Student: The target is Rpo11, a subunit of archaeal RNA polymerase, with this sequence: MEIDILEENDREIKIALINQDHTIANLMKSIFLEDERIEIASYNIDHPTLSDPILHIKAKENTDLHQTINEILEKTIEEFKDLEKQFAETK

The starting minibinder is: SRLMVNLYAALFPLDFRQAKKETGGKDRDEVRRAFREIVAKSFPNLAKAAGLTPDELADRVFDAILKGPEEFLRVVAEILEEAERREAEAAAHH

Structure prediction before any mutation:
């Protein structure tokens, strides 16, 4: 599996993005940093050519971590609808 | 889970966007071929876990993206459920 949850508690999650690179990890980080409910969004790659990125997300106090992450991701997924419409007539 | 579905569902459109960028985004068949190549590098383990070739995975996701976010999320959830089912069966055979 290309997503592995390494650590998790009520406010934090660390996620390995297996087979991804710095570009994808940075975009994922940016998605979360735009939301005011997120205290920390960062990633680290120990060895850029040998290691997978590890994404670290921490929610602010009094924030439901999973619900907030899911809301952010679902909003992002909705935003892709405009990029795909140019092929709408194709079967 | 909802979280896992959403994490994969956020990654696939990034690969789709990259495929459109590499090809100019005007020819559906060219975009599909580029997406297949990217998915084969990005998601070989999910493909194997779901019992799909990388190209089969890429094609199912590509078609679902073009149908909109509701169908896309449903298809991603189906692929993950199949992967989890197959891994549970494999674990039971030791």
């Amino acid at each position: 599996m290309e997503i592995d949850i390494l650590e998790e508690n009520d406010r934090e999650i660390k996620i390995a993005l297996i087979n991804q690179d710095h570009t994808i990890a940075n975009l994922m980080k940016s998605i979360f940093l735009e939301d005011e409910r997120i205290e920390i969004a960062s990633y680290n790659i120990d060895h850029p050519t040998l290691s997978d990125p590890i994404l670290h997300i921490k929610a602010k106090e009094n924030t439901d971590l999973h619900q907030t992450i899911n809301e952010i991701l679902e909003k992002t997924i909705e935003e892709f609808k405009d990029l795909e419409k140019q092929f709408a007539e194709t079967k | 889970s909802r979280l896992m579905v959403n994490l994969y569902a956020a990654l696939f459109p990034l690969d789709f966007r990259q495929a459109k960028k590499e090809t100019g985004g005007k020819d559906r068949d060219e975009v599909r071929r580029a997406f297949r190549e990217i998915v084969a590098k990005s998601f070989p383990n999910l493909a194997k876990a779901a019992g799909l070739t990388p190209d089969e995975l890429a094609d199912r996701v590509f078609d679902a993206i073009l149908k909109g976010p509701e169908e896309f999320l449903r298809v991603v959830a189906e692929i993950l459920e199949e992967a989890e089912r197959r891994e549970a069966e494999a674990a039971a055979h030791h």

How does it sit?

Tutor: Its first helix lies across the target's strands and helices, from I3 and I15 to M28, I77 and F80. The start of binder helix 3 meets target M1 and E2, while helices 2, 4 and 5 reach the target's last helix and tail. All structures and binding effects here are computed, not measured. Each mutant is compared with the reference, the best design so far, and mutations always refer to the binder.

Student: What's the likely effect of R17→Q with N45→K?

Tutor: Likely a gain in binding, so this becomes the reference. Position 17, in helix 1, shifts from target F80 to L83. K45, in helix 3, keeps the asparagine's contacts with target M1 and E2, including a backbone hydrogen bond. Its positive charge may suit E2, but either mutation could be responsible.

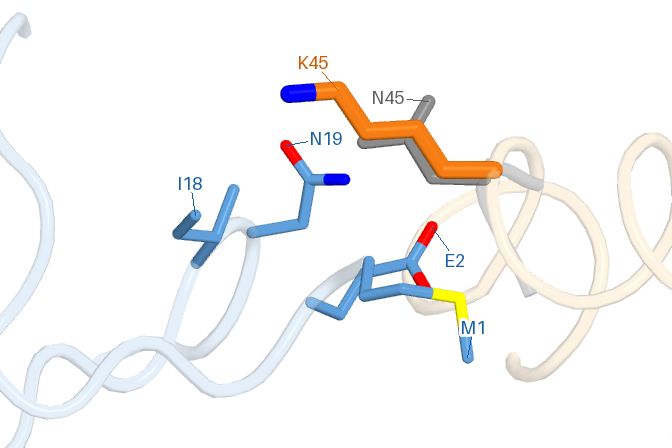
N45→K beside target M1, E2, I18 and N19, with the old side chain gray, the new one orange and target residues blue. Dashes in these pictures mark polar contacts in a single prediction; the description keeps to bonds found in a majority of the models.

Student: Estimate whether L3→S with A49→M improves, impairs or maintains binding.

Tutor: It likely impairs it severely, and no reliable pose emerges. Binder L3 rests against target I69, while A49 only grazes target M1. A small polar serine plausibly leaves that hydrophobic spot uncovered, though the methionine may contribute.

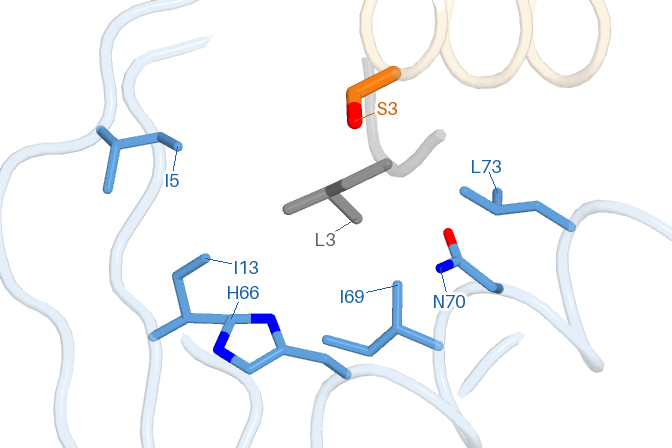
L3→S near target I5, I13, H66 and I69.

Student: Can I order L3→Y with L66→N without worrying about losing binding?

Tutor: No, binding likely drops. Tyrosine adds target I5, I13 and H66 to the I69 contact, but binder R2 loses its hydrogen bond to target Q67. The ring may displace the start of helix 1. Position 66, in helix 4, only skims target E84 and F87 either way.

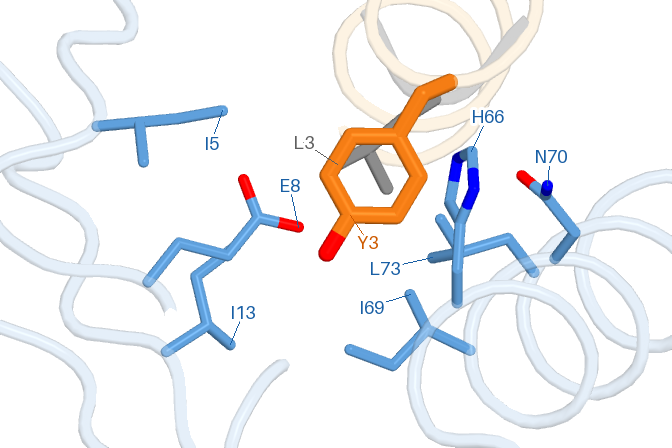
L3→Y among target I5, I13, H66 and I69.

Student: Compare the P44→S, K45→W mutant with the reference: which binds more tightly?

Tutor: The reference is predicted to. S44 adds a backbone hydrogen bond to target E2, and tryptophan keeps the lysine's contacts. However, binder Y8 loses its bond to the target I3 backbone, and binder L46 leaves target M1. Removing a positive charge, or a proline that starts helix 3, could be costly.

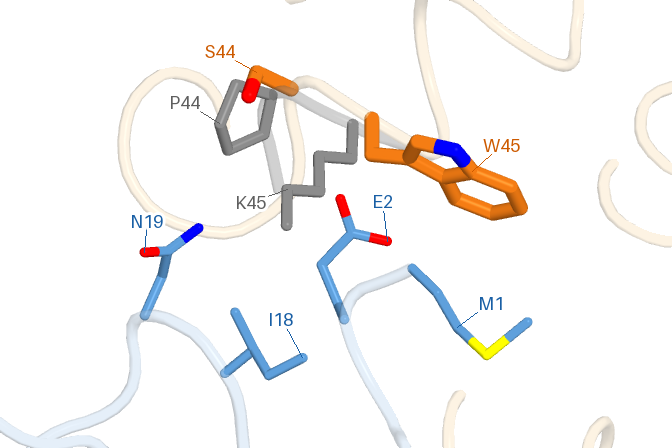
P44→S and K45→W beside target M1, E2, I18 and N19.

Student: Does D27→L with S42→Y represent an improvement?

Tutor: No, a predicted regression. Loop position 27 stays at the fringe, near target F87. Y42, ending helix 2, turns a faint contact into packing against target N19 and Q20, with hydrogen bonds to Q20 and D21. These added contacts don't explain the loss.

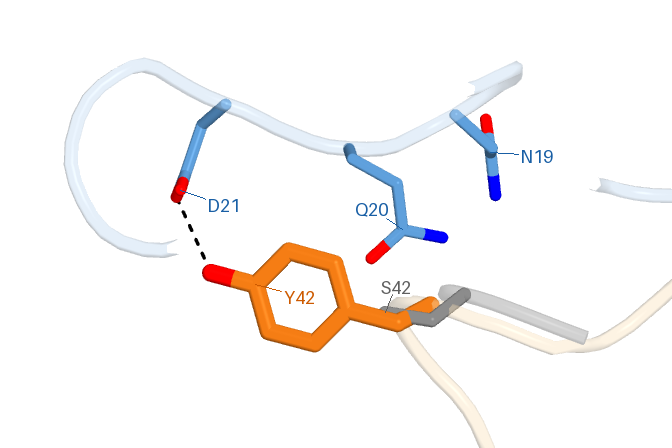
S42→Y beside target N19, Q20 and D21.

Student: Does Y8→F with L73→A strengthen binding?

Tutor: No, predicted binding stays about the same, so the reference stands. Phenylalanine gives up the hydrogen bonds to the backbone of target E2 and I3 but lies against M1, E2 and I3. In helix 5, alanine drops the leucine's contact with target I77. Both the hydroxyl and that contact seem dispensable.

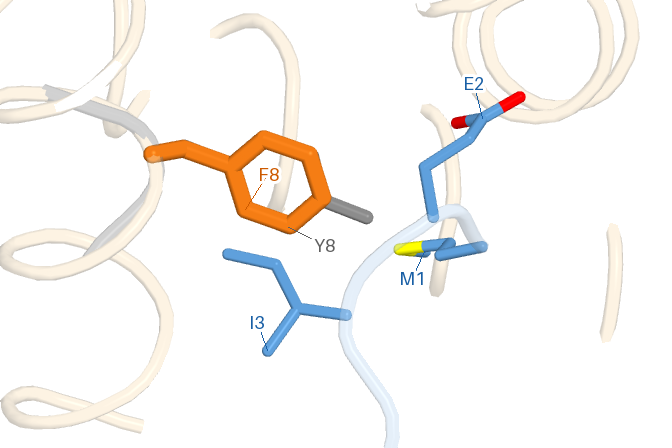
Y8→F against target M1, E2 and I3.

Student: What's the likely effect of R2→S with K20→L?

Tutor: Likely no real change, and neither is kept. Binder R2's salt bridge to target E74 and hydrogen bond to Q67 give way to a serine bond to N70. At the other end of helix 1, leucine settles against target F87, which the lysine only brushes. The changes may offset each other, or both may matter little.

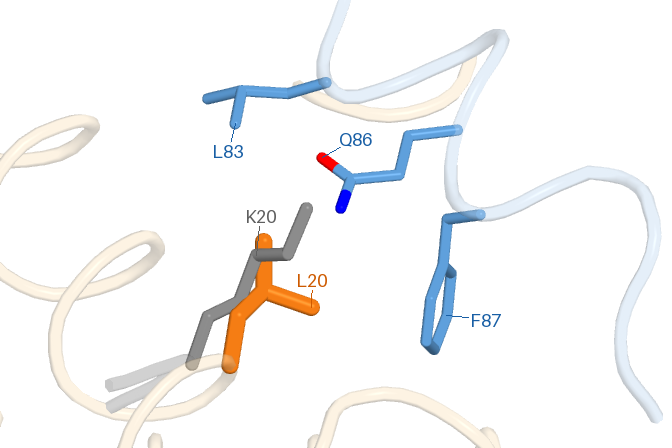
K20→L near target L83, Q86 and F87.

Student: Estimate whether Y8→D with K41→R improves, impairs or maintains binding.

Tutor: It likely impairs it greatly. Aspartate loses the tyrosine's hydrogen bonds and packing, hardly reaching target M1, E2 or I3. Position 41 remains marginal, near target N19. Since phenylalanine is tolerated, the ring probably matters, and a negative charge beside target E2 may add to the cost.

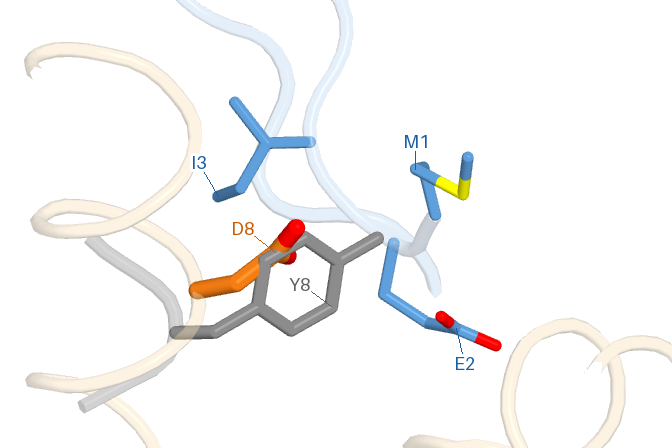
Y8→D near target M1, E2 and I3.

Student: Can I order L3→P with L7→S without worrying about losing binding?

Tutor: No, binding likely falls sharply, and the pose becomes uncertain. Binder L7 normally nestles among target I3, I15 and L73, with binder L3 on target I69. Serine removes hydrophobic bulk and proline may distort helix 1; their effects can't be separated.

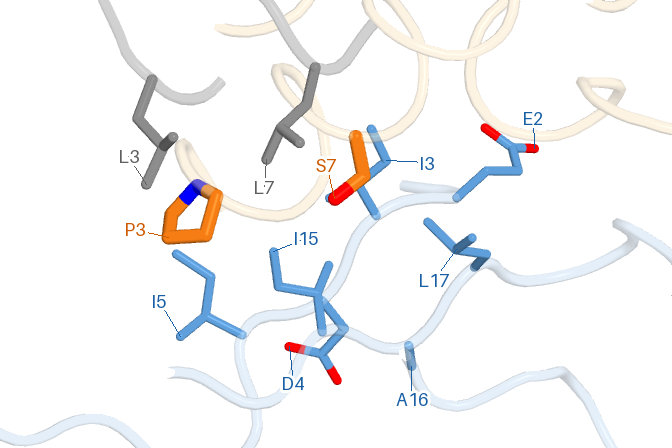
L3→P and L7→S, laid onto the reference pose, near target I3, I5, I15 and L17.

Student: Compare the A10→M, P13→L mutant with the reference: which binds more tightly?

Tutor: The mutant, by prediction, and both mutations carry forward. Binder A10 touches only target M28, whereas methionine also reaches I31, L73, T76 and F80. Binder L13 adds target I77 to the proline's F80 contact. Together they plausibly fill a hydrophobic groove, and replacing proline may steady helix 1.

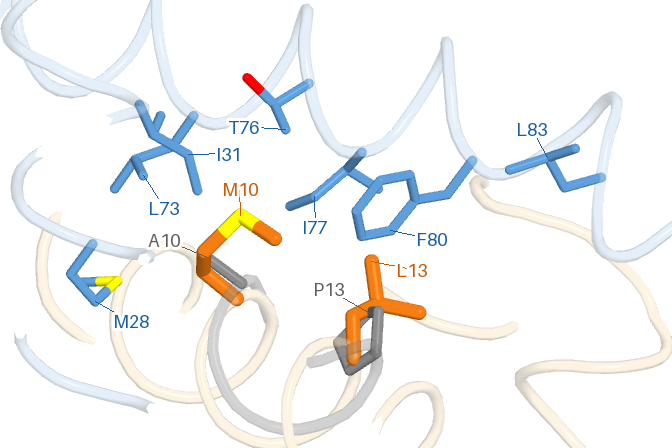
A10→M and P13→L among target M28, I31, L73, T76, I77 and F80.

Student: Does L14→V with A83→L represent an improvement?

Tutor: No, a large predicted regression. Valine still meets target I24, L27 and M28, and binder L83, in helix 5, gains packing on target M1. Yet binder R2 loses its bonds to target Q67 and E74, and binder L3 moves from target I69 to I5. Helix 1 apparently shifts, perhaps because valine is shorter and less suited to helices.

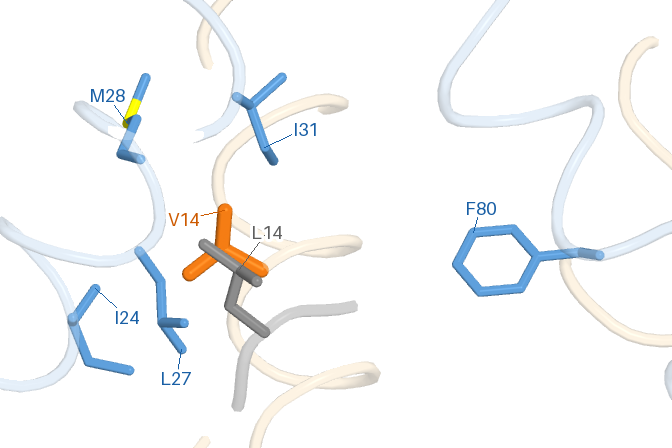
L14→V against target I24, L27 and M28.

Student: Does N6→G with F72→W strengthen binding?

Tutor: No, predicted binding gets weaker. Glycine forfeits binder N6's hydrogen bonds to target N70 and E74 and may loosen helix 1. In helix 5, tryptophan makes less contact with target I77 than phenylalanine does. Either could contribute.

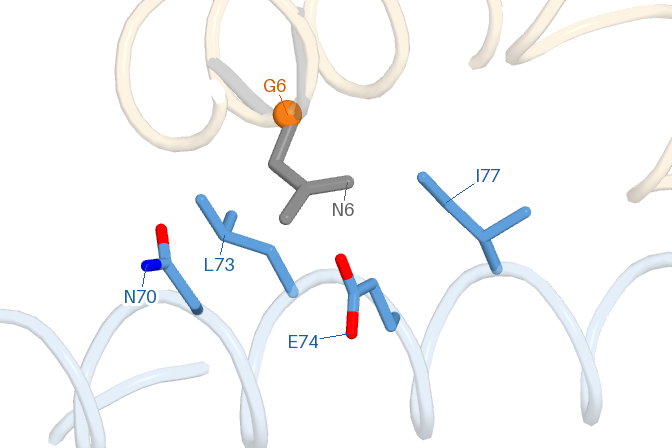
N6→G near target N70, L73, E74 and I77.

Student: What's the likely effect of D15→N with Q17→L?

Tutor: Likely a gain, making this the reference. Both old side chains are only loosely engaged. Binder N15 now hydrogen-bonds to target Q20 and packs against I24, while binder L17 rests on target F80. A neutral amide and a hydrophobic side chain seem to suit these spots, though the credit can't be divided.

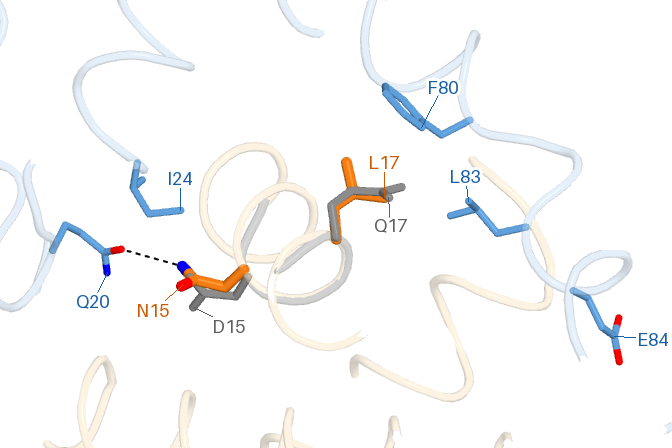
D15→N and Q17→L near target Q20, I24, F80 and L83.

Student: Estimate whether I65→V with F72→T improves, impairs or maintains binding.

Tutor: It likely maintains it, leaving the reference unchanged. Position 65, in helix 4, stays peripheral near target L83. Threonine loses the ring's contact with target I77, which binder L73 picks up. F72 therefore looks replaceable, hinting that glycine or tryptophan's bulk causes the earlier loss.

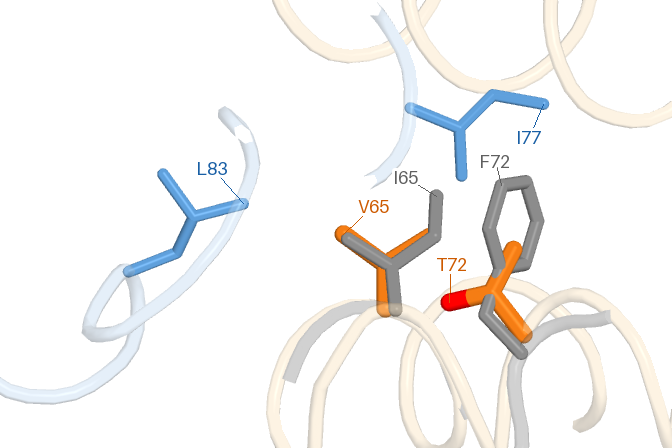
I65→V and F72→T near target I77 and L83.

Student: Can I order M10→A with F43→Y without worrying about losing binding?

Tutor: Yes, binding should hold steady, though the reference stays. Alanine retreats to target M28 alone, while loop residue Y43 keeps its target E2 contact and adds a hydrogen bond to Q20. That bond may compensate, or binder L13 may account for much of the earlier gain.

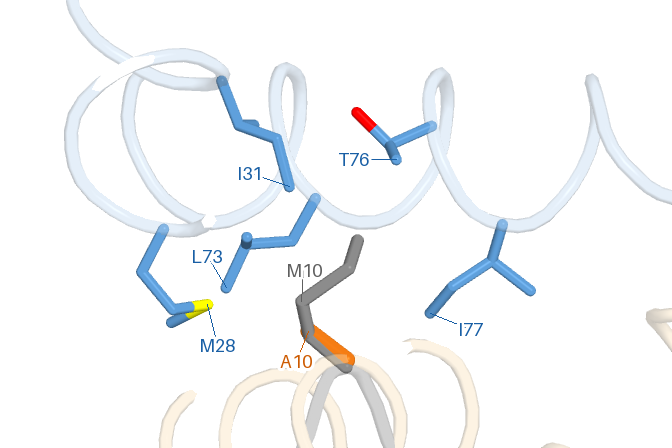
M10→A near target M28, I31, L73, T76 and I77.

Student: Compare the N15→Y, L66→R mutant with the reference: which binds more tightly?

Tutor: The reference, as modelled. Tyrosine keeps target Q20 and I24 and adds D21, but arginine abandons the leucine's packing on target L83, E84 and F87. Both polar replacements at binder position 66 appear in weaker predictions, suggesting a preference for leucine, though neither comes alone.

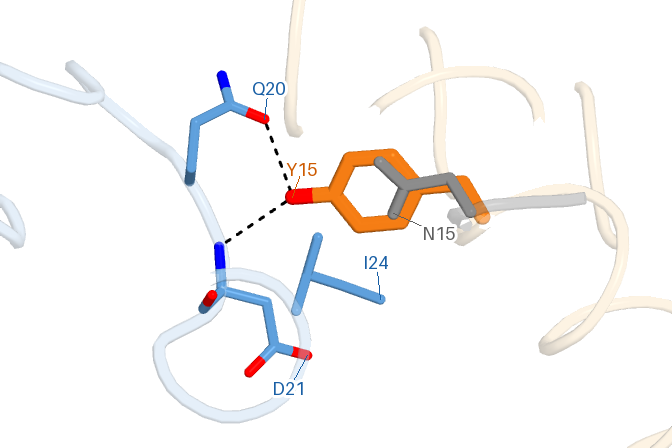
N15→Y beside target Q20, D21 and I24.

Student: Which design is best overall?

Tutor: The one carrying A10→M, P13→L, D15→N, R17→L and N45→K. It has a confidently modelled interface and is predicted to bind far better than the start. Its sequence is: SRLMVNLYAMLFLLNFLQAKKETGGKDRDEVRRAFREIVAKSFPKLAKAAGLTPDELADRVFDAILKGPEEFLRVVAEILEEAERREAEAAAHH

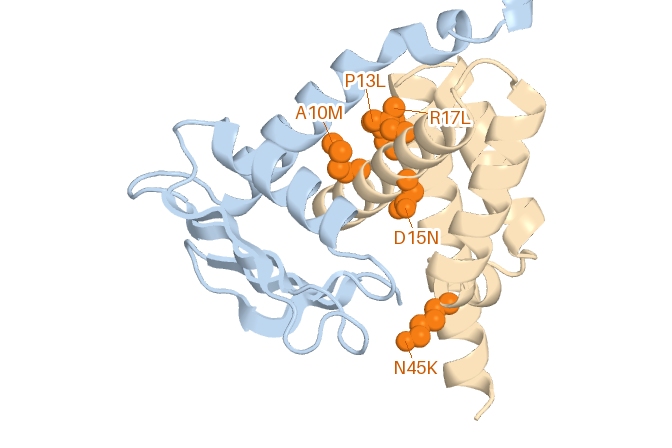
The final complex, with the target pale blue, the binder pale orange and side chains that differ from the start as orange spheres.

Student: What does this target want from a binder?

Tutor: The predictions favor a hydrophobic face along helix 1: leucines at binder positions 3, 7 and 14, an aromatic ring at 8, and leucines at 13 and 17 against target F80. Methionine fits at 10 but may be optional. Around that face, they favor asparagines at 6 and 15 for hydrogen bonds, lysine at 45 beside target E2, and leucine at 66 near target F87. Binder positions 2, 20 and 73 look more forgiving.

They disfavor shrinking the core leucines, an acid at 8, proline or glycine within helix 1, and large rings at 3, 15, 42 or 45, even where those add contacts. Because the mutations come in pairs, each single-position preference remains an inference.